# Substitutions in a nanobody against a bacterial DUF2703 domain-containing protein

The target, a bacterial DUF2703 domain-containing protein or one domain of it: MTLLVIRHASPSAPRPQLPAQLSGHRVLCSDCASLSEVRQCLCQPQARSADWVLLDVGTADEAQWQAEGGALQAALERLPAQYIELQARSEPGLDARLRLQHGPAAVVVDQRSQQAGYPLSLAIVGRRLAQEG

The starting nanobody: EVQLLESGGGEVQPGGSLRLSCAASGFTFVVLLQSWYRQAPGKQREWVSHIDSDGSIKYAESVKGRFTISRDNAKNTLYLQMSSLRAEDTAVYYCARGYRYEYLLLRVWGQGTLVTVKP

Co-folded model of the target and the binder:
Amino acid sequence: MTLLVIRHASPSAPRPQLPAQLSGHRVLCSDCASLSEVRQCLCQPQARSADWVLLDVGTADEAQWQAEGGALQAALERLPAQYIELQARSEPGLDARLRLQHGPAAVVVDQRSQQAGYPLSLAIVGRRLAQEG
Amino acid sequence: EVQLLESGGGEVQPGGSLRLSCAASGFTFVVLLQSWYRQAPGKQREWVSHIDSDGSIKYAESVKGRFTISRDNAKNTLYLQMSSLRAEDTAVYYCARGYRYEYLLLRVWGQGTLVTVKP
């Protein structure tokens, strides 16, 4: 029983503090430096068996979106879990970049890009996990 | 926190009517926006209608005059009354709520309810 955090950030960016457990679920984090790594993570057994995913989309340039968008869309469509989309700033959301049928349960936008979106995202997931039993 | 659940979808003939409901459970961030969206397979999700926090209502041009959005605050439920349905209205319909919490924006989505308008 797990919550998987997929964090797309530069290697030098400060990591958010994450609890070891949330509502009786283990919290795991995968750090990704590119959209290709995000896609690969979404396809791994750890993501496929997670009860929830928190996807911190981060920032990628247009070339990465053009190269990886289709594959990322396919990976998200096959993800069994529900997920939260966390955006660091007023970036275009996944709905502007992709044509997702399996969209996020919630989108959290941190307008100041100070990682304050993680506590709210975790609180949302924590309540959802507690209700699901 | 907020979980949204749509209901009321189904199959109808052209010219028919359906009423969609969206029940919110949990509580109590300040609600800024309550919306309906729809998404046909392979297309981007498109906005249909919304109610602002002050009660102002807007509709997409494609549904104006045919759809009516409303809410029941006591039941924490948003509605979409659809009439004069057309084949192009076939989609999965989603409700969404927008919230502000300090400098964070939060949008929460329901699971969707399928509306099929038979040719």
């Amino acid at each position: 029983m797990t919550l998987l955090v997929i964090r797309h950030a530069s290697p030098s960016a400060p990591r958010p503090q994450l609890p070891a457990q949330l509502s009786g679920h283990r919290v795991l984090c995968s750090d990704c430096a590119s959209l290709s790594e995000v896609r690969q993570c979404l396809c791994q057994p750890q993501a496929r068996s997670a009860d929830w995913v928190l996807l911190d989309v981060g920032t990628a340039d247009e070339a990465q979106w053009q190269a990886e968008g289709g594959a990322l869309q396919a990976a998200l469509e096959r993800l069994p879990a529900q997920y939260i989309e966390l955006q660091a700033r007023s970036e275009p959301g996944l709905d502007a970049r992709l044509r997702l049928q399996h969209g996020p349960a919630a989108v959290v936008v941190d307008q100041r890009s100070q990682q304050a979106g993680y506590p709210l995202s975790l609180a949302i997931v924590g309540r959802r996990l507690a209700q699901e039993g | 926190e907020v979980q949204l659940l749509e209901s009321g979808g189904g199959e109808v003939q052209p010219g028919g009517s359906l009423r969609l409901s969206c029940a919110a459970s949990g509580f109590t961030f300040v609600v800024l926006l309550q919306s309906w969206y729809r998404q046909a397979p392979g297309k981007q999700r498109e906005w249909v209608s919304h109610i602002d926090s002050d009660g102002s209502i807007k509709y997409a041009e494609s549904v104006k005059g045919r759809f009516t959005i409303s809410r029941d605050n006591a039941k924490n439920t948003l509605y979409l009354q659809m009439s004069s349905l057309r084949a192009e209205d076939t989609a999965v319909y989603y409700c969404a709520r927008g919230y502000r919490y300090e400098y964070l924006l939060l949008r929460v989505w329901g699971q969707g309810t399928l509306v099929t308008v038979k040719p």

The site centres on a target strand, A106 to D110, with the loops at either end and a helical surface that includes L120, I124, R127 and R128. The nanobody's CDR3 and the framework just after it pair with the strand through backbone hydrogen bonds. CDR1 and the N-terminus meet the helical surface, while other framework residues reach toward target residues D95 to Q101.

Residues are numbered sequentially along each chain, not by an antibody scheme. Each round is compared with the incumbent, the best design up to that point. All structures and effects on binding are computed estimates, which only experiments could confirm.

## Round 1: R100->Y

Binder R100, in CDR3, has no steady contact with the target. With tyrosine in its place, the variant scores far below the starting design and cannot be placed reliably on the target. The contacts do not explain the loss, though the arginine may matter to the loop's shape.

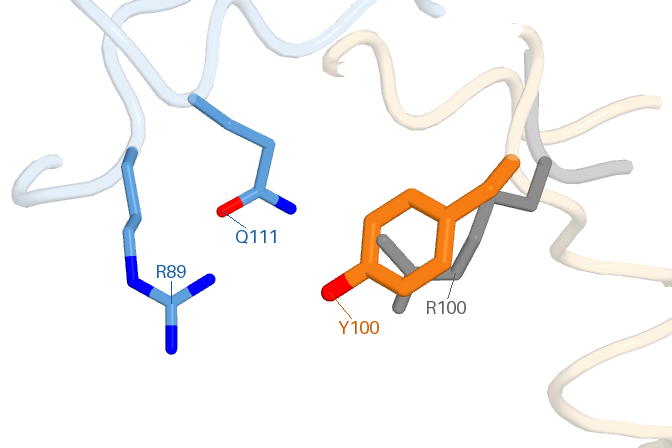
R100->Y near target R89 and Q111, with the old side chain in gray, the new one in orange and target residues in blue. These views use one predicted model apiece and draw its polar contacts as dashes; the description keeps to bonds found in a majority of the models.

## Round 2: F27->D/V108->A

Binder F27, in CDR1, rests against target R127, and binder V108, in CDR3, only grazes target A105, A106 and R128. The pair of substitutions scores far below the incumbent, leaving the binding geometry uncertain. Both remove hydrophobic bulk, which may weaken packing, but their effects cannot be separated.

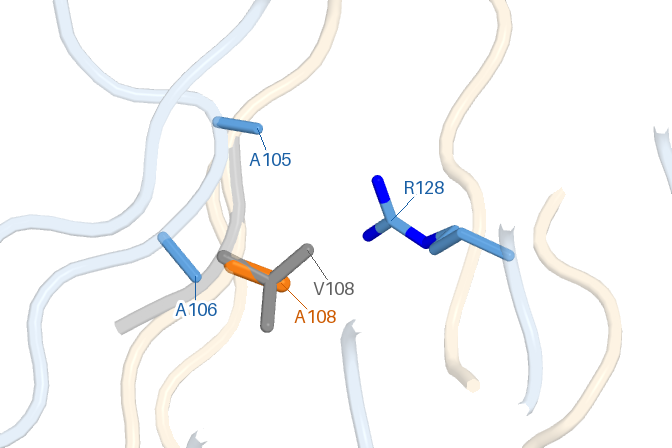
V108->A beside target A105, A106 and R128, with the variant laid onto the incumbent's pose.

## Round 3: Y103->W/L104->E

In CDR3, Y103 pairs its backbone with target Q111 and leans on target R112. Its neighbour L104 nestles among target D110, A116, G117 and L120. This variant also scores far below the incumbent, and no dependable complex emerges. A carboxylate in a largely nonpolar pocket, next to an aspartate, is a plausible cause, although the larger tryptophan could contribute.

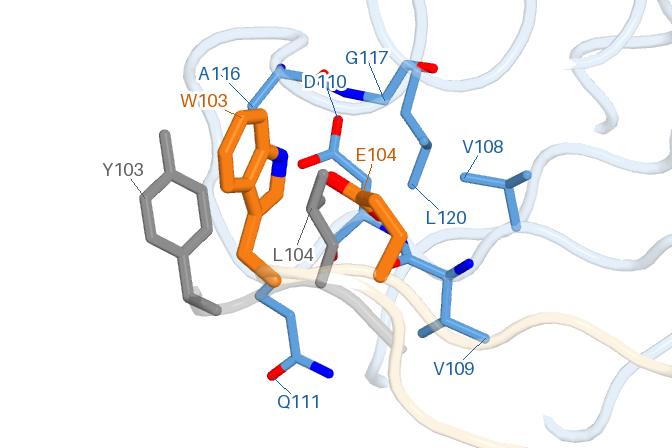
Y103->W/L104->E among target V108 to Q111, A116, G117 and L120.

## Round 4: L106->T

L106, in the binder's CDR3, lies against I124 on the target's helical surface. Threonine here scores far below the incumbent. The variant has no well-defined pose, perhaps because a shorter, polar side chain cannot keep the hydrophobic contact that ties CDR3 to the helix.

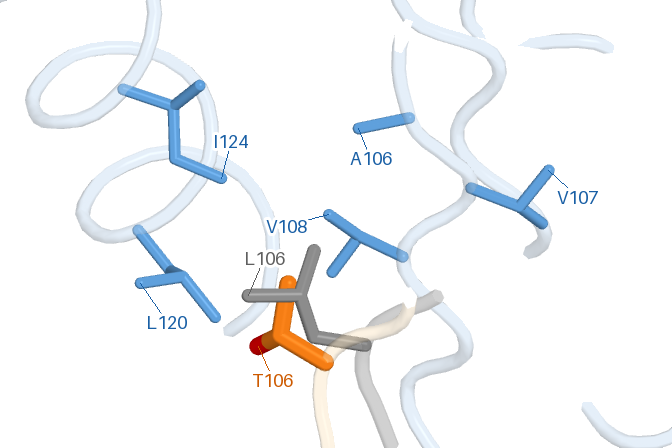
L106->T laid onto the incumbent's pose, near target A106 to V108, L120 and I124.

## Round 5: R107->Y

Binder R107, in CDR3, meets target V107 through a hydrogen bond between their backbones. The tyrosine variant scores above the starting design and becomes the incumbent.

The backbone bond survives, and the new ring lies against target V107 and V109. Side chains alternate between the faces of a strand, so these valines form a nonpolar patch on the same face. An aromatic ring probably covers that patch better than a flexible, charged arginine.

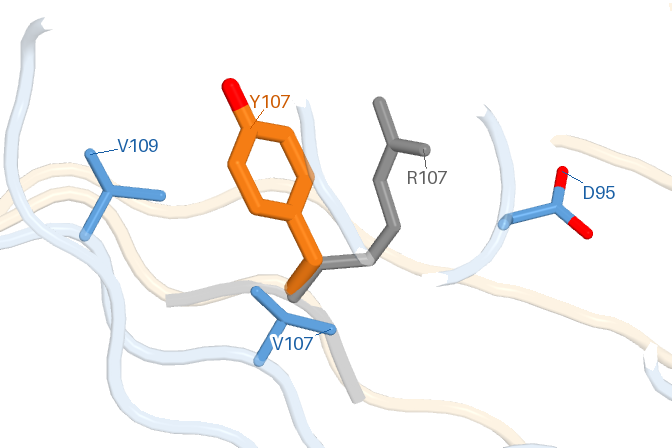
R107->Y with target D95, V107 and V109.

## Round 6: Y103->H

In the new incumbent, binder Y103 pairs with the backbone of target Q111, and both touches and hydrogen-bonds to target R112. Histidine scores about level, so tyrosine stays. All of those contacts persist, suggesting that a smaller polar ring can do the same work.

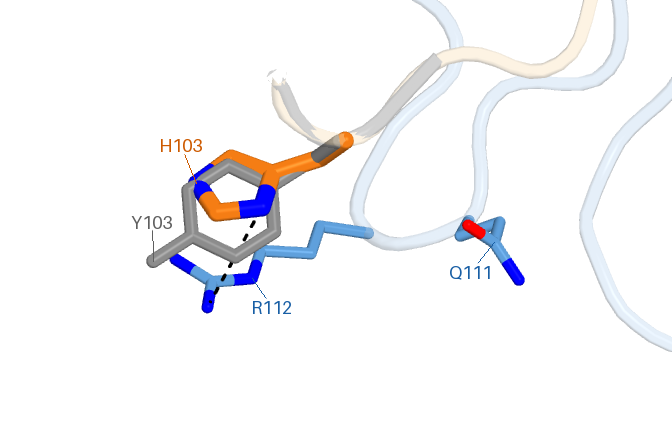
Y103->H beside target Q111 and R112.

## Round 7: L105->I

The CDR3 residue L105 shares a backbone hydrogen bond with target V109 and sits against target Q111. Isoleucine scores above the incumbent and is carried forward along with R107->Y.

The local contacts are unchanged, but others shift. Binder Q39 and R45 gain hydrogen bonds to the backbones of target Q101 and P104 respectively, and binder W109 settles against target A106. Binder Y107 loses its contact with target V109. Beta-branched residues such as isoleucine favor extended backbones, so the gain may come from a steadier CDR3 strand that seats the framework better.

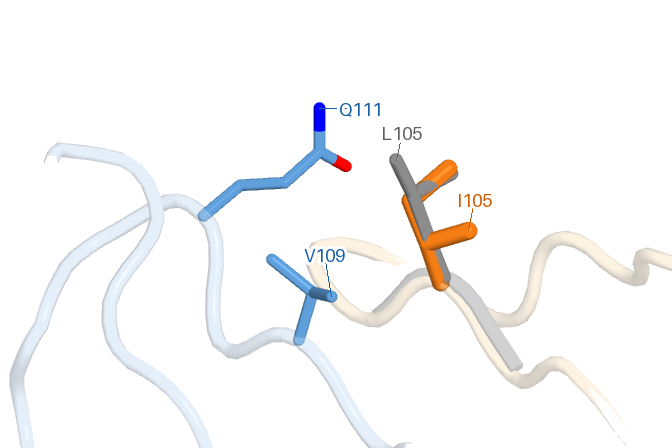
L105->I next to target V109 and Q111.

## Round 8: Y103->G

This substitution removes the binder side chain that lies along target R112 and hydrogen-bonds to it. The result scores far below the incumbent.

Glycine keeps the backbone bond to target Q111 but no longer reaches R112. The contacts of binder R45 with target P104 and binder W109 with target A106 also go, while binder Y107 regains target V109. Backbone pairing alone appears insufficient here, and glycine's flexibility may loosen the loop.

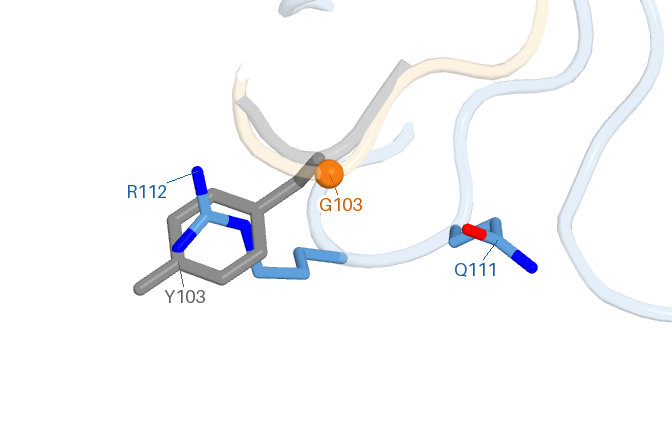
Y103->G with target Q111 and R112.

## Round 9: E102->N

Binder E102 belongs to CDR3 but makes no lasting contact with the target. Exchanging it for asparagine leaves the design roughly even with the incumbent, which is retained. Asparagine stays clear of the target too, so the charge at this position seems to matter little.

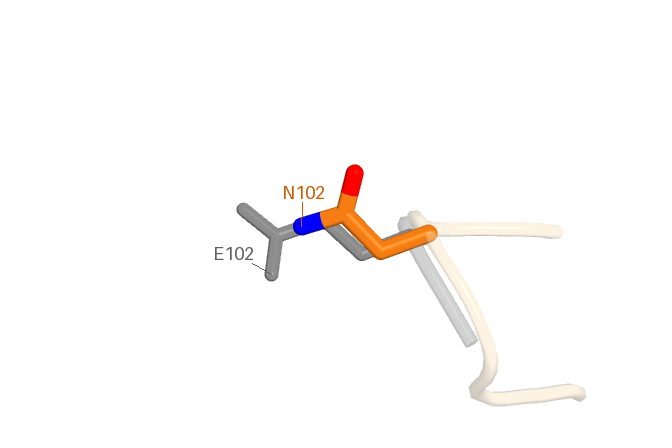
E102->N, with no target residue close enough to be drawn.

## Round 10: R100->W

In the current incumbent, binder R100 just brushes target Q111. The tryptophan variant scores below it. The new side chain makes the same faint contact, so the interface offers no clear reason. Both aromatic replacements have lost ground, which hints that arginine's charge or flexibility suits this part of the loop.

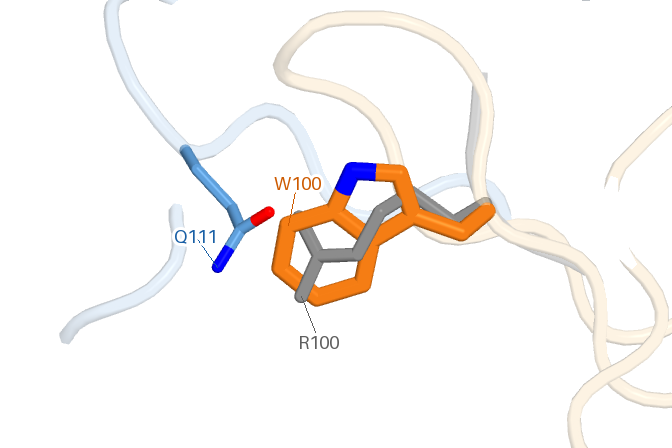
R100->W near target Q111.

## Round 11: Y103->K

Lysine replaces the binder tyrosine that pairs with target Q111 and engages target R112. It scores far below the incumbent, and its placement on the target is unreliable. A likely explanation is that it gives up the ring's packing surface while bringing a positive charge close to the target's arginine.

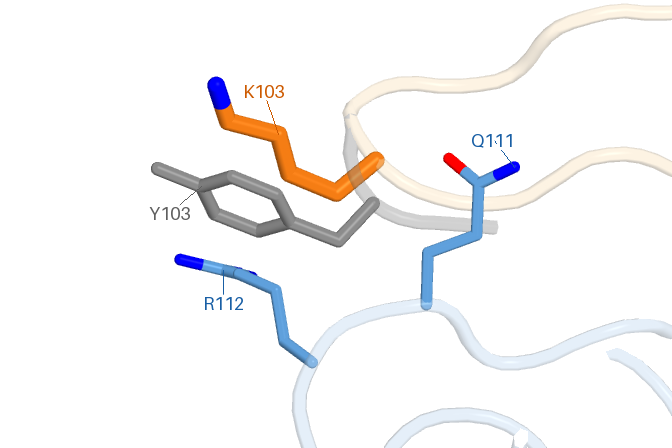
Y103->K beside target Q111 and R112.

## Round 12: I105->P

Binder I105 sits midway along the paired strand, bonded to the backbone of target V109 and touching target Q111. With proline there, the design scores far below the incumbent and yields no trustworthy pose. Proline has no amide hydrogen to donate and restricts the backbone, so it probably breaks the strand pairing.

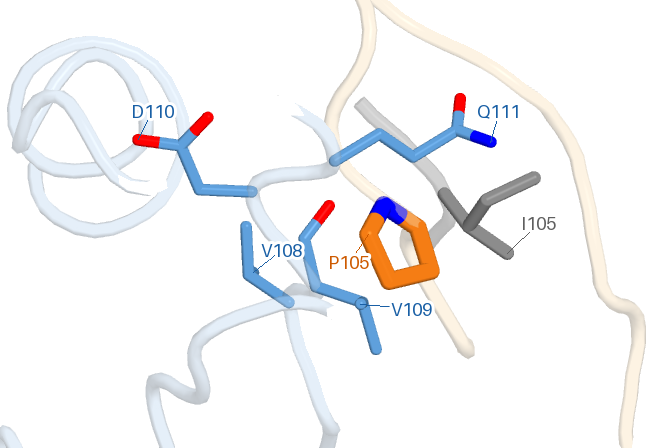
I105->P laid onto the incumbent's pose, alongside target V108 to Q111.

## Round 13: S56->N/Y99->E

Neither S56, in the binder's CDR2, nor Y99, in its CDR3, is in steady contact with the target. Together the substitutions score above the incumbent, and both are carried forward.

The new residues make no steady contact either. Elsewhere, binder E1 gains a salt bridge with target R128 and contact with target I124, and binder R45 forms a salt bridge with target D95. Binder L106 loses a contact with target L120. The benefit looks indirect, perhaps through loop shape or a more negative binder facing an arginine-rich site, and neither substitution can be credited alone.

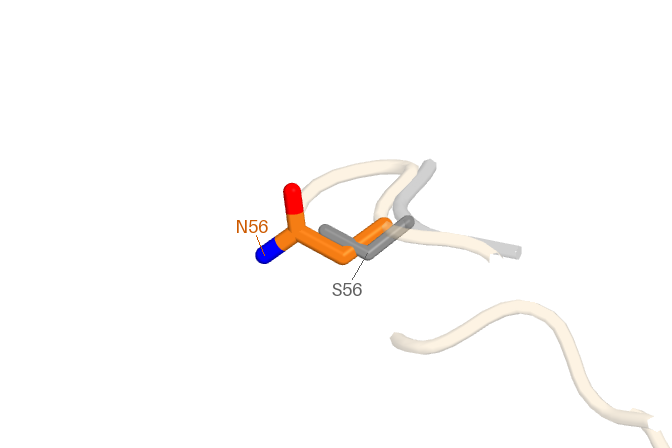
S56->N, with no target residue near enough to appear.

## Round 14: Y103->G/I105->R

Binder Y103 engages target Q111 and R112, while binder I105 pairs with target V109 and touches Q111. Changing both gives a variant that scores far below the incumbent.

The backbone pairing holds, and the new arginine still touches target Q111, but the contacts of position 103 with target R112 vanish. Binder Q39 loses its bond to target Q101, and binder R45 lets go of target D95 and P104. Glycine alone was very costly in round 8, so the arginine's share is unknown.

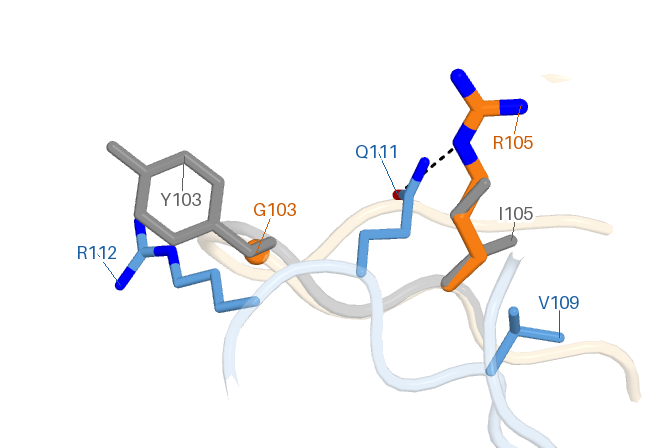
Y103->G/I105->R with target V109, Q111 and R112.

## Round 15: Y103->P

Here proline takes the place of the binder tyrosine, which bonds to target Q111 and R112 and rests on the latter. The variant scores on a par with the incumbent and is not adopted.

Proline preserves the pairing with target Q111, adds a backbone hydrogen bond to that residue and still lies against R112, though without hydrogen-bonding to it. Binder L104 gains contact with target V108, and binder E1 loses its salt bridge to target R128. Taken with histidine, glycine and lysine, this suggests that an uncharged ring against target R112 matters more than the hydrogen bond. Proline may fit here because position 103 lies at the end of the paired stretch.

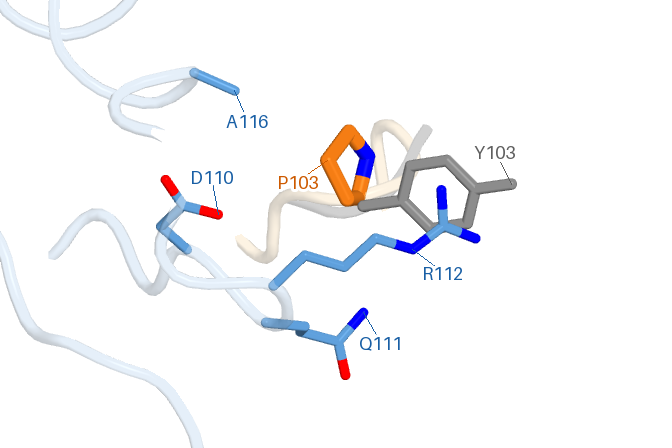
Y103->P among target D110, Q111, R112 and A116.

## Round 16: L104->F

Binder L104 occupies the pocket formed by target D110, A116, G117 and L120. Phenylalanine scores below the incumbent. It touches the same residues, so no lost contact accounts for the drop. The larger, flat ring may simply fit less comfortably than leucine.

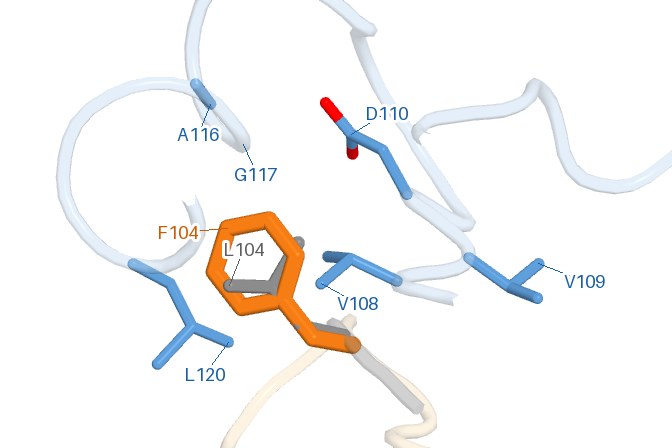
L104->F amid target V108 to D110, A116, G117 and L120.

## Round 17: F29->M

F29, in the binder's CDR1, leans on target L120. Methionine scores about the same, and the incumbent stands.

The new side chain has no steady target contact, and the salt bridges from binder E1 to target R128 and binder R45 to target D95 disappear. Meanwhile, binder V108 meets target A106, and the backbone of binder W109 bonds to target R128. These changes may offset each other, or the phenylalanine's contact may be a minor one.

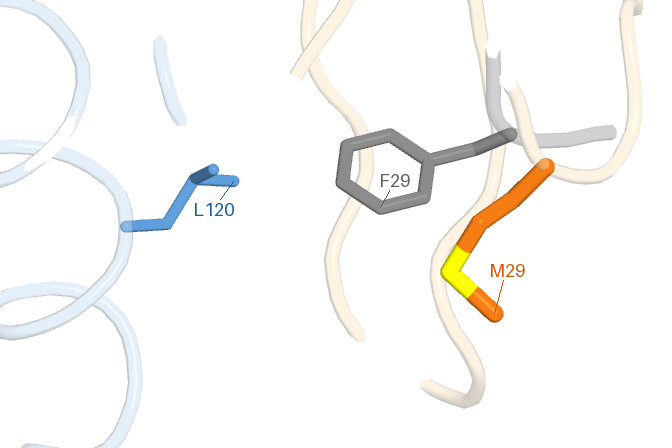
F29->M near target L120.

## The resulting design

The best design is the incumbent from round 13, carrying S56->N/Y99->E/L105->I/R107->Y. It scores far above the start, and its interface is predicted with confidence.

Its sequence: EVQLLESGGGEVQPGGSLRLSCAASGFTFVVLLQSWYRQAPGKQREWVSHIDSDGNIKYAESVKGRFTISRDNAKNTLYLQMSSLRAEDTAVYYCARGERYEYLILYVWGQGTLVTVKP

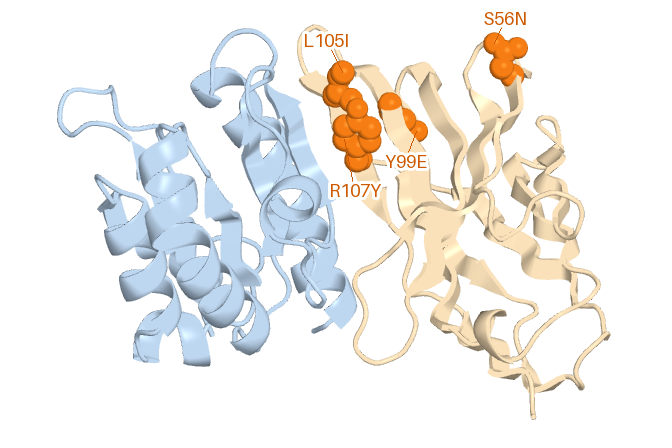
The whole final complex, with the target in pale blue, the binder in pale orange and the side chains that differ from the start as orange spheres.

## What this target wants from a binder

The predictions favor a binder that extends the target's strand pairing, with binder positions 103, 105, 107 and 109 bonded to the backbones of target Q111, V109, V107 and A105. Along this stretch they prefer tyrosine, histidine or proline at 103 against target R112, beta-branched isoleucine at 105, and tyrosine at 107 over the target's valines. Leucines at binder positions 104 and 106 suit the helical surface.

Around that core, the modelled interface draws on framework residues: binder E1 forms salt bridges with target R127 and R128, and binder R45 with target D95. Arginine is favored at binder position 100, where it hydrogen-bonds to target Q111 in the final model. Binder N56 and E99 are supported only as a pair, while positions 29 and 102 tolerate the substitutions tried.

For predicted binding, the binder should avoid glycine or lysine at 103, proline at 105, threonine at 106, phenylalanine at 104, and tyrosine or tryptophan at 100. The combinations F27->D/V108->A and Y103->W/L104->E, each of which trades a hydrophobic contact residue for an acidic one, are also disfavored.